The target is excinuclease ABC subunit A from Neisseria, possibly just one domain of it, and the binder is a nanobody.

Target sequence: MGEGRKINNKGKNEAYMCSASAALNSKEAHEVLNPAIKVSYGSTGNQTLVSRQVANAVRKTPDETCQRAFLSAVKRFQSSAVKQNAKSVRLVSYFDKQTKGGSEYECHIGTWNSRVVLKGSLH

Starting nanobody: QVQLVESGGGVVQPGRSLRLSCAASGFTDSTLLIGWYRQAPGKQRELVASIPIIFGDTNYADSVKGRFTISRDNSKNTMYLQMNSLKPEDTAVYYCATLTDNESSGGFFDHWGQGTQVTVSS

Here is the predicted structure of the unmutated complex.
């Protein structure tokens, strides 16, 4: 079950907290992510990078568009890991420059796209 | 910085086709989404089509779905909008736009071309 919980009901964009494990264990994750680069979610090391990613939101559920944006950010970190000969990435939520550990990621949904921001370290 | 230049607009009869081009001076690792907007006289600007960079999952406005196709040529840093079966209501200035990985953008397109006029009239 990957359905996020809404965390605001004001403004132009809807904000959700979503399960990282649901996204990482999804069929889509198995199809698109690089299995050679281990992904751990919930904490990072000291030297971090930031990735912001978007996905198409039109005619998608919050779960669908948020998962796509999240996996896009994870895939970007995996590509960075390959370039630096790292074997794993450790990720946390970083929306609005707020580090949030634990099992959830933050997703904002506008009219056309969803947005996810992650912070991560390469190992 | 990304600079965008549109071309391919013109005057055509209903039912005909046009292909718009958007030449970019540098799609980079920071480019997240590319799209076309249009603005008809007296109306608000509307998003016509978009394509995210990583997954390439295209999206179209309902009014153009099935008639318009967005595409990219990565080797030329160029985006295209193929417009088939044109109707008078497609008359508008068409803009190419990008969303970049910029903390201040808030998910809104942040680089725009100058626009190219498309006029569909009998």
């Amino acid at each position: 079950m990957g359905e996020g919980r809404k965390i605001n009901n004001k403004g132009k964009n809807e904000a959700y907290m979503c399960s990282a494990s649901a996204a990482l264990n999804s069929k889509e994750a198995h199809e698109v992510l690089n299995p050679a680069i281990k992904v751990s979610y919930g904490s990072t090391g000291n030297q971090t990078l930031v990735s912001r990613q978007v996905a198409n939101a039109v005619r998608k559920t919050p779960d669908e568009t948020c998962q796509r944006a999240f996996l896009s950010a994870v895939k970007r970190f995996q590509s960075s890991a390959v370039k630096q000969n790292a074997k794993s990435v450790r990720l946390v939520s970083y929306f609005d420059k707020q580090t949030k550990g634990g099992s959830e990621y933050e997703c904002h949904i506008g009219t056309w796209n969803s947005r996810v921001v992650l912070k991560g370290s390469l190992h | 910085q990304v600079q965008l230049v549109e071309s391919g607009g013109g005057v055509v009869q209903p039912g005909r086709s046009l292909r718009l081009s958007c030449a970019a001076s540098g799609f980079t690792d920071s480019t997240l989404l590319i799209g076309w907007y249009r603005q008809a006289p007296g109306k608000q600007r509307e998003l016509v089509a978009s394509i995210p960079i990583i997954f390439g999952d295209t999206n179209y406005a309902d009014s153009v779905k099935g008639r318009f196709t967005i595409s990219r040529d990565n080797s030329k840093n160029t985006m295209y909008l193929q417009m088939n079966s044109l109707k008078p209501e497609d008359t508008a200035v068409y803009y190419c736009a990008t969303l970049t990985d910029n903390e201040s953008s808030g998910g809104f397109f942040d680089h725009w071309g100058q626009g190219t006029q498309v006029t569909v009239s009998s």

The site spans strands, helices and loops of the target, mixing basic residues such as Arg52, Arg68 and Arg76 with nonpolar ones such as Val54 and Trp112. Numbering runs sequentially along each chain, not by an antibody scheme. Every structure and every change in binding described here is computed, not measured. Each mutant is built on and compared with the current lead, initially the starting nanobody.

Problem: What does Leu32Ile do in the binder's CDR1?

Solution: It is predicted to boost binding and becomes the current lead. Leu32 rests against the target's Val54, whereas Ile32 lies against Arg52 and Gln53. The binder's Leu33 takes over at Val54, and its Glu103 settles against target Lys97. Branching nearer the backbone may fit this strand better.

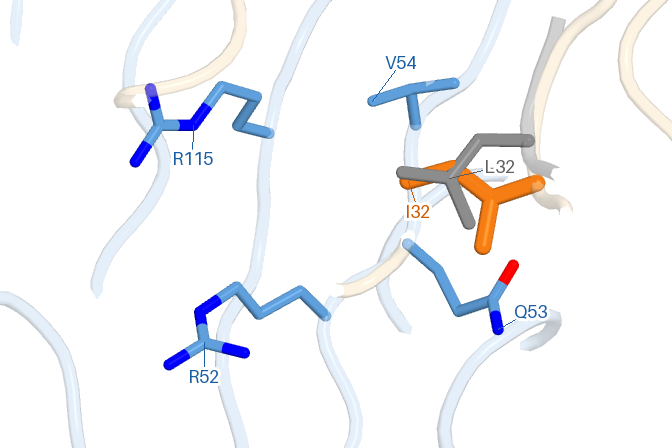
Leu32Ile, with the old side chain in gray, the new one in orange, and target Arg52, Gln53, Val54 and Arg115 in blue. Only one of the repeated predictions is pictured each time, with dashes for its possible hydrogen bonds; the description keeps to bonds found in a majority of the models.

Problem: How does Leu33Lys/Asn59Thr, spanning CDR1 and CDR2, fare?

Solution: The predicted effect is strongly negative, and neither swap is kept. Leu33 was touching the target's Val54, and Asn59 its Asn56, Val58 and Trp112. The mutant cannot be placed reliably. Lysine may be unwelcome beside nonpolar surface, but either swap could be responsible.

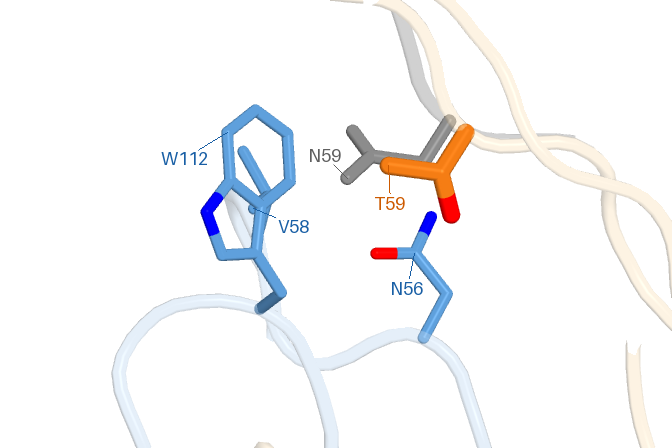
Asn59Thr, overlaid on the earlier pose, with target Asn56, Val58 and Trp112.

Problem: What happens when Asp57Asn turns an acid in CDR2 into an amide?

Solution: The modelled interaction gets weaker, so Asp57 stays. Its salt bridges to the target's Lys60 and Arg68 give way to a hydrogen bond with Arg68. A neutral amide is probably a poorer partner for these positive side chains.

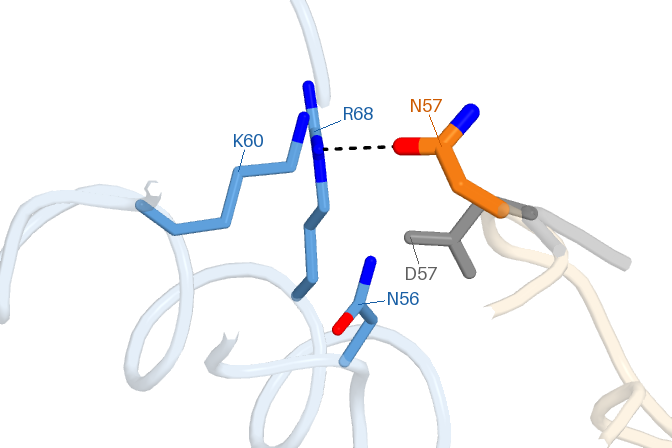
Asp57Asn beside target Asn56, Lys60 and Arg68.

Problem: What comes of adding a negative charge to CDR1 with Ser30Asp?

Solution: The swap is predicted to be neutral, and the current lead stands. Serine and aspartate alike only graze the target's Arg76, with no salt bridge forming in this mutant.

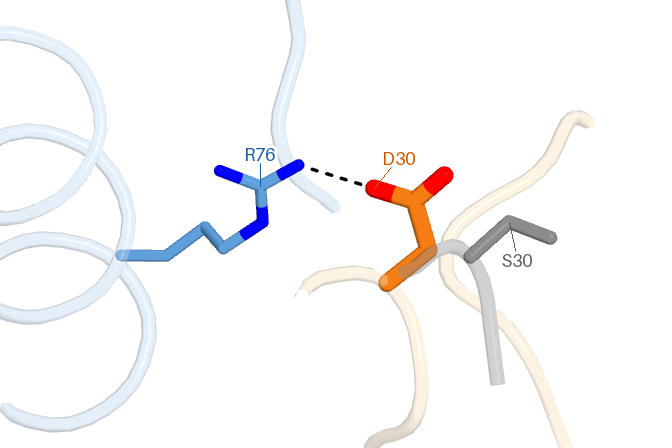
Ser30Asp near target Arg76.

Problem: And Thr31Ile, one position along?

Solution: This mutant is expected to be a stronger binder and takes over as the current lead. Thr31 has no lasting contact with the target, while Ile31 hydrogen-bonds through its backbone to target Arg76. The binder's Leu99 also meets target Val54. Since the isoleucine side chain cannot make that hydrogen bond itself, it may act by changing how the loop sits.

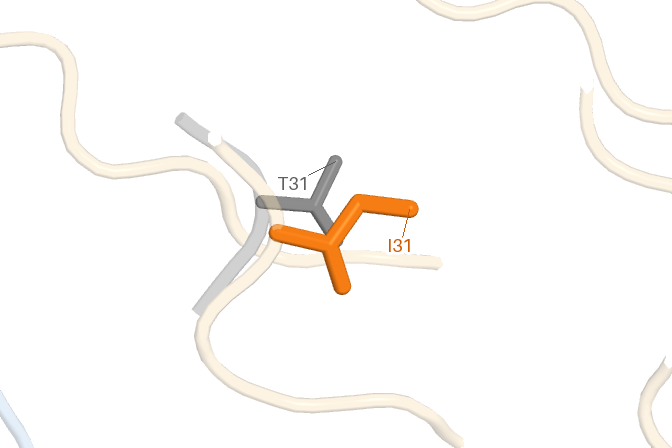
Thr31Ile, with no target residue near enough to be drawn.

Problem: What is the effect of Pro52Asp in the binder's CDR2?

Solution: It is predicted to diminish binding and is dropped. The proline brushes the target's Val54 and Asn56, but the aspartate finds no steady partner, although binder Asp101 gains a hydrogen bond to target Gln53. Proline's rigid ring may help hold the loop's shape.

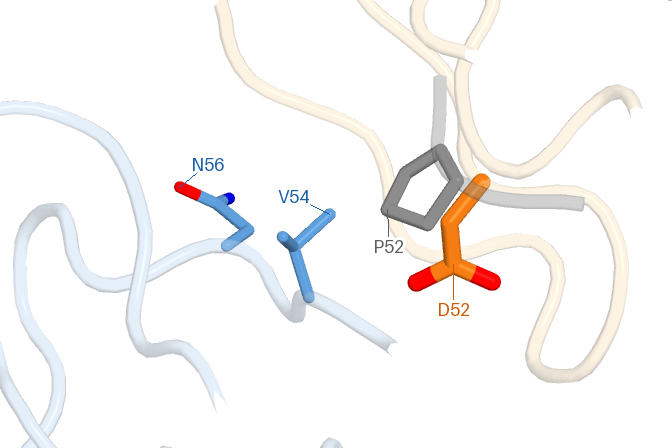
Pro52Asp with target Val54 and Asn56.

Problem: Suppose Phe55Gly/Asp57Trp removes an aromatic side chain from CDR2 and adds another nearby. What follows?

Solution: The pair is predicted to be highly deleterious and is discarded. It removes the ring that lay against the target's Val32, Arg68 and Leu71, along with the acid that paired with Lys60 and Arg68. No trustworthy pose emerges, and the contributions of the two swaps cannot be separated.

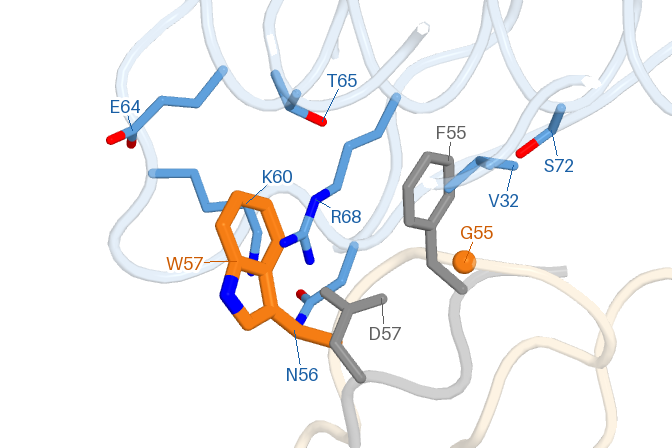
Phe55Gly/Asp57Trp, overlaid on the earlier pose, with target residues including Val32, Lys60, Arg68 and Ser72.

Problem: With Ile31 now next door, what does the reversal Ile32Leu do?

Solution: The predicted effect is negative, so Ile32 remains. Here isoleucine touches the target's Gln53 and Val54, while leucine reaches only Arg52. Binder Asp29 also loses its backbone hydrogen bond to target Arg76 and its salt bridge to target Lys83. These isomers differ in branching, so shape again seems to matter.

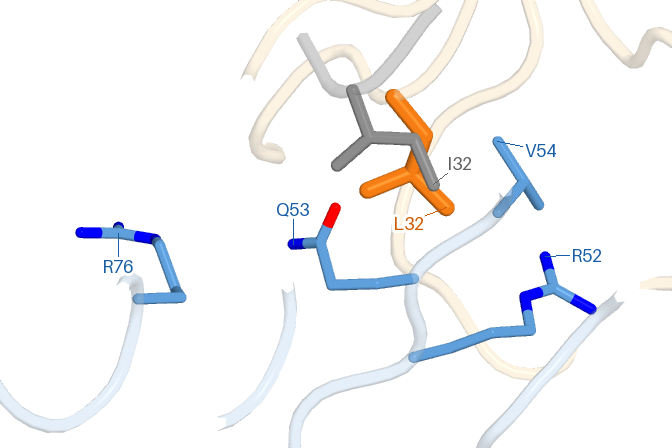
Ile32Leu with target Arg52, Gln53, Val54 and Arg76.

Problem: How does the interface respond to Asp57Met?

Solution: The modelled interaction gets much weaker, and the swap is rejected. Methionine has no charge to offer the target's Lys60 and Arg68, nor asparagine's hydrogen-bonding amide. That could explain the larger setback, though the mutant's placement is too uncertain to inspect.

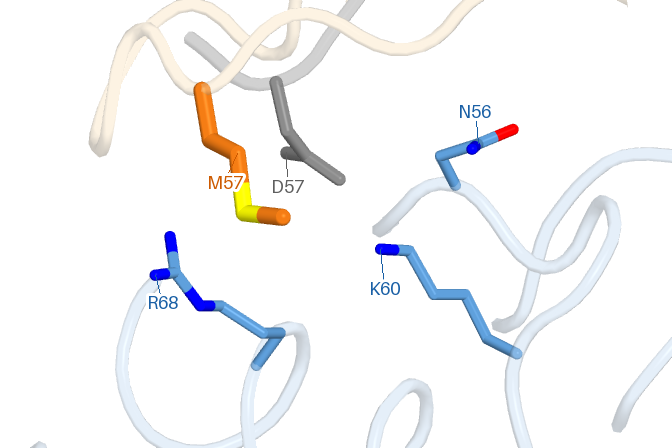
Asp57Met with target Asn56, Lys60 and Arg68.

Problem: What about enlarging a CDR2 side chain with Asn59Trp?

Solution: It is predicted to be beneficial and is carried forward. Tryptophan meets the same target residues as asparagine did: Asn56, Val58 and Trp112. Its broad ring probably covers this largely nonpolar patch more fully. Elsewhere, binder Ile32 gains contact with target Arg52, and binder Ile54 with target Gln53 and Arg76, while the binder's Asp29 and Thr58 give up polar links.

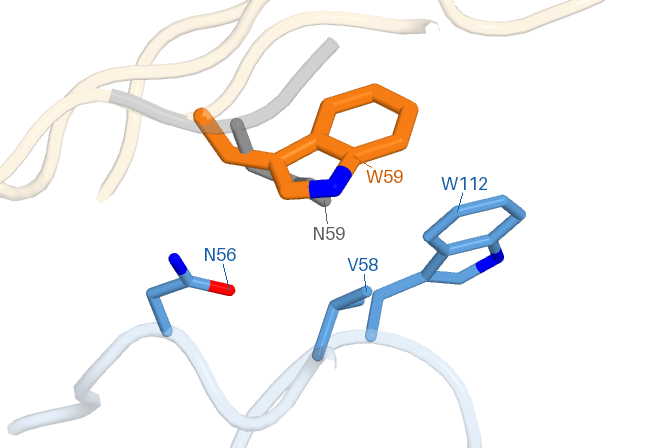
Asn59Trp beside target Asn56, Val58 and Trp112.

Problem: What if Ile32Ser makes this CDR1 position small and polar?

Solution: The mutant is expected to be a weaker binder, leaving the current lead in place. Ile32 spans the target's Arg52, Gln53 and Val54. Serine touches Gln53 and hydrogen-bonds to the Arg52 backbone, but lets go of Val54. The binder's Asp29 and Thr58 recover their polar links while its Ile54 and Phe55 lose some packing, suggesting that packing is worth more here.

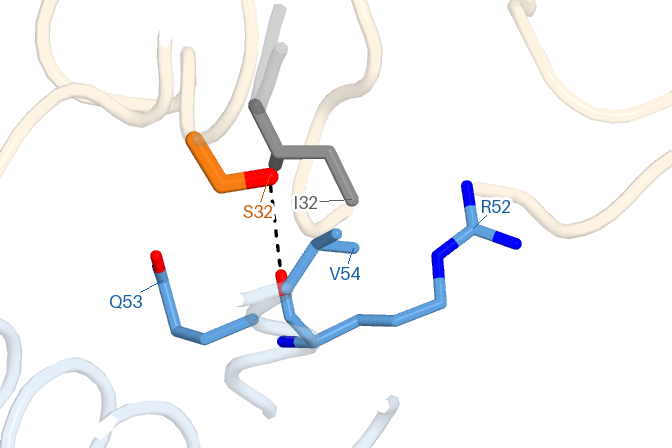
Ile32Ser with target Arg52, Gln53 and Val54.

Problem: Turning to CDR3, what does Asp101Tyr bring?

Solution: It is predicted to diminish binding sharply and is not kept. Aspartate only skims the target's Arg52, whereas tyrosine leans against it, but the nanobody shifts. Binder Leu33 and Tyr37 gain contact with target Trp112, while binder Ile32 and Ile54 lose target Gln53. The bulky ring may win its local contact at the expense of the overall fit.

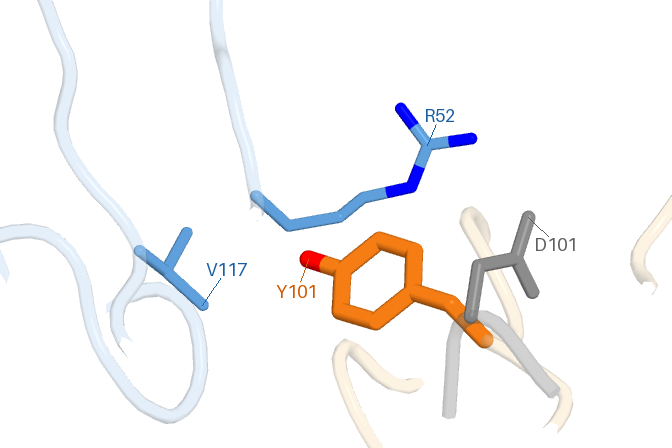
Asp101Tyr, with the earlier binder overlaid on the new pose, near target Arg52 and Val117.

Problem: How does a tyrosine fare in CDR2, as Ile54Tyr?

Solution: The predicted effect is heavily negative, so Ile54 is retained. Both side chains contact the target's Gln53, Ser72, Lys75 and Arg76. Binder Phe55 trades target Lys75 for Glu28, and binder Glu103 loses target Asp96 and Val117. Crowding is plausible, but the contacts do not clearly explain so large a drop.

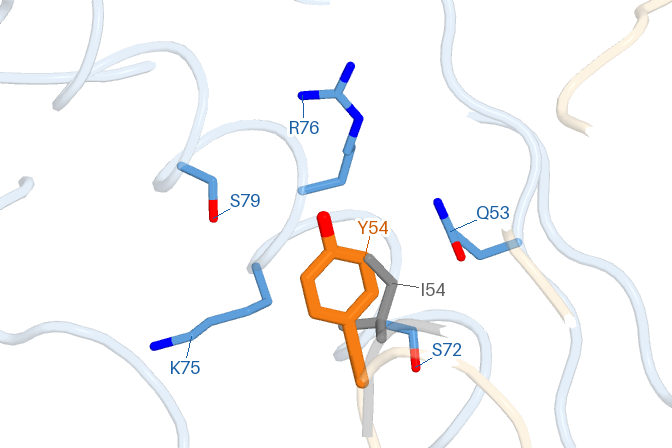
Ile54Tyr among target Gln53, Ser72, Lys75, Arg76 and Ser79.

Problem: What results from Ser30Asp/Leu33Ala in CDR1?

Solution: The modelled interaction gets stronger, and both swaps enter the current lead. Where Ser30 had no stable partner, Asp30 forms a salt bridge with the target's Arg76. Leu33 lay against target Val54, whereas Ala33 touches Trp112. Binder Ser50 also reaches Trp112, and binder Pro52 settles onto target Val54 and Ala55, perhaps because alanine leaves room. Ser30Asp alone made no clear difference, but that was in an earlier lead, so neither swap can take sole credit.

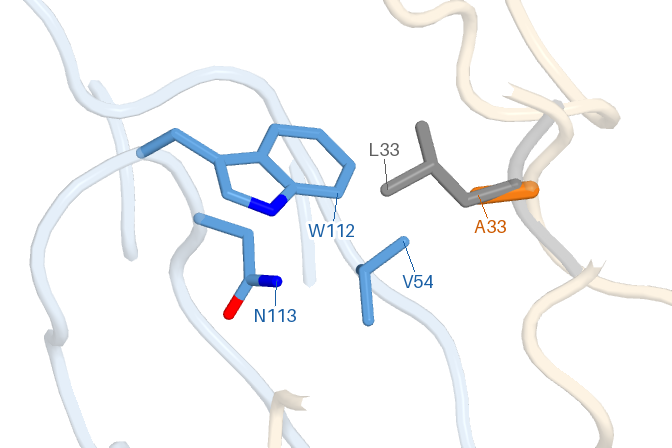
Leu33Ala with target Val54, Trp112 and Asn113.

Problem: What does an extra methyl group do in CDR3, through Ser105Thr?

Solution: Predicted binding is essentially unchanged, and Ser105 stays. Threonine turns a glancing contact with the target's Arg52 into a hydrogen bond. Such a bond may merely replace one with water.

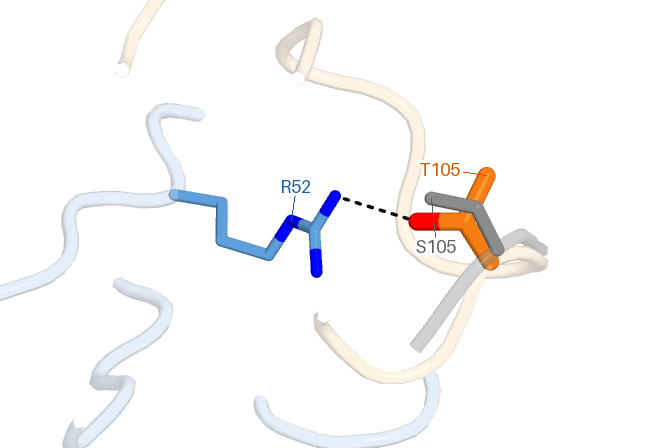
Ser105Thr beside target Arg52.

Problem: Asp57Glu keeps the charge and lengthens the side chain. What is the result?

Solution: The swap is predicted to be deleterious and is set aside. In the current lead Asp57 pairs with the target's Arg68, while glutamate bridges to Lys60 as well and touches Asn56. These added contacts do not explain the loss, though a longer, more flexible side chain may cost more to hold in place.

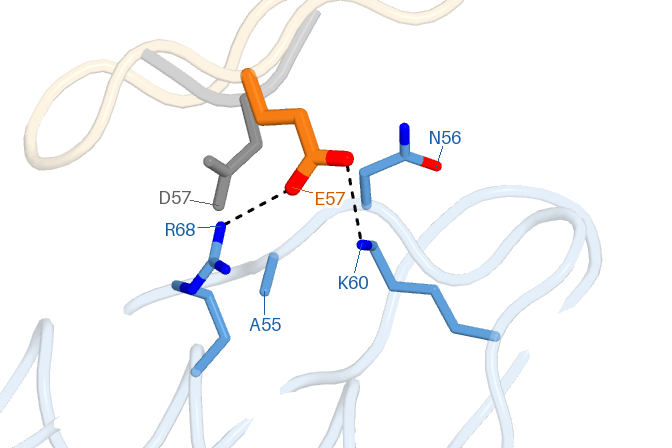
Asp57Glu with target Ala55, Asn56, Lys60 and Arg68.

The best design overall carries Ser30Asp/Thr31Ile/Leu32Ile/Leu33Ala/Asn59Trp. It is expected to be a much stronger binder than the starting nanobody, and its interface is modelled with confidence.

Final sequence: QVQLVESGGGVVQPGRSLRLSCAASGFTDDIIAIGWYRQAPGKQRELVASIPIIFGDTWYADSVKGRFTISRDNSKNTMYLQMNSLKPEDTAVYYCATLTDNESSGGFFDHWGQGTQVTVSS

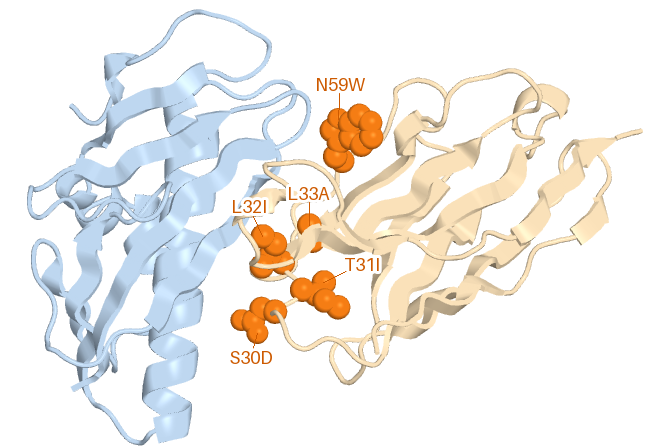
The final complex, with the target in pale blue, the binder in pale orange and the side chains that differ from the start as orange spheres.

Against this target, the predictions favor closely fitted nonpolar side chains, with acids placed where they can pair with arginines. In CDR1, that means isoleucine at 32 along the target's Arg52 to Val54 strand, isoleucine at 31, and the combination of Asp30 facing target Arg76 with a small Ala33 beside target Trp112.

In CDR2, they favor proline at 52, isoleucine at 54 and phenylalanine at 55, the last two lying against the target helix that bears Ser72 and Lys75, although Phe55 is never changed alone. Position 57 does best with aspartate facing target Arg68, and position 59 with tryptophan over target Val58 and Trp112. CDR3 holds target Arg52 largely through hydrogen bonds involving the backbone.

The predictions argue against leucine or serine at binder position 32, aspartate at 52, tyrosine at 54 or 101, and an uncharged or longer side chain at 57. They favor preserving the fit of the whole interface over adding a single hydrogen bond or salt bridge.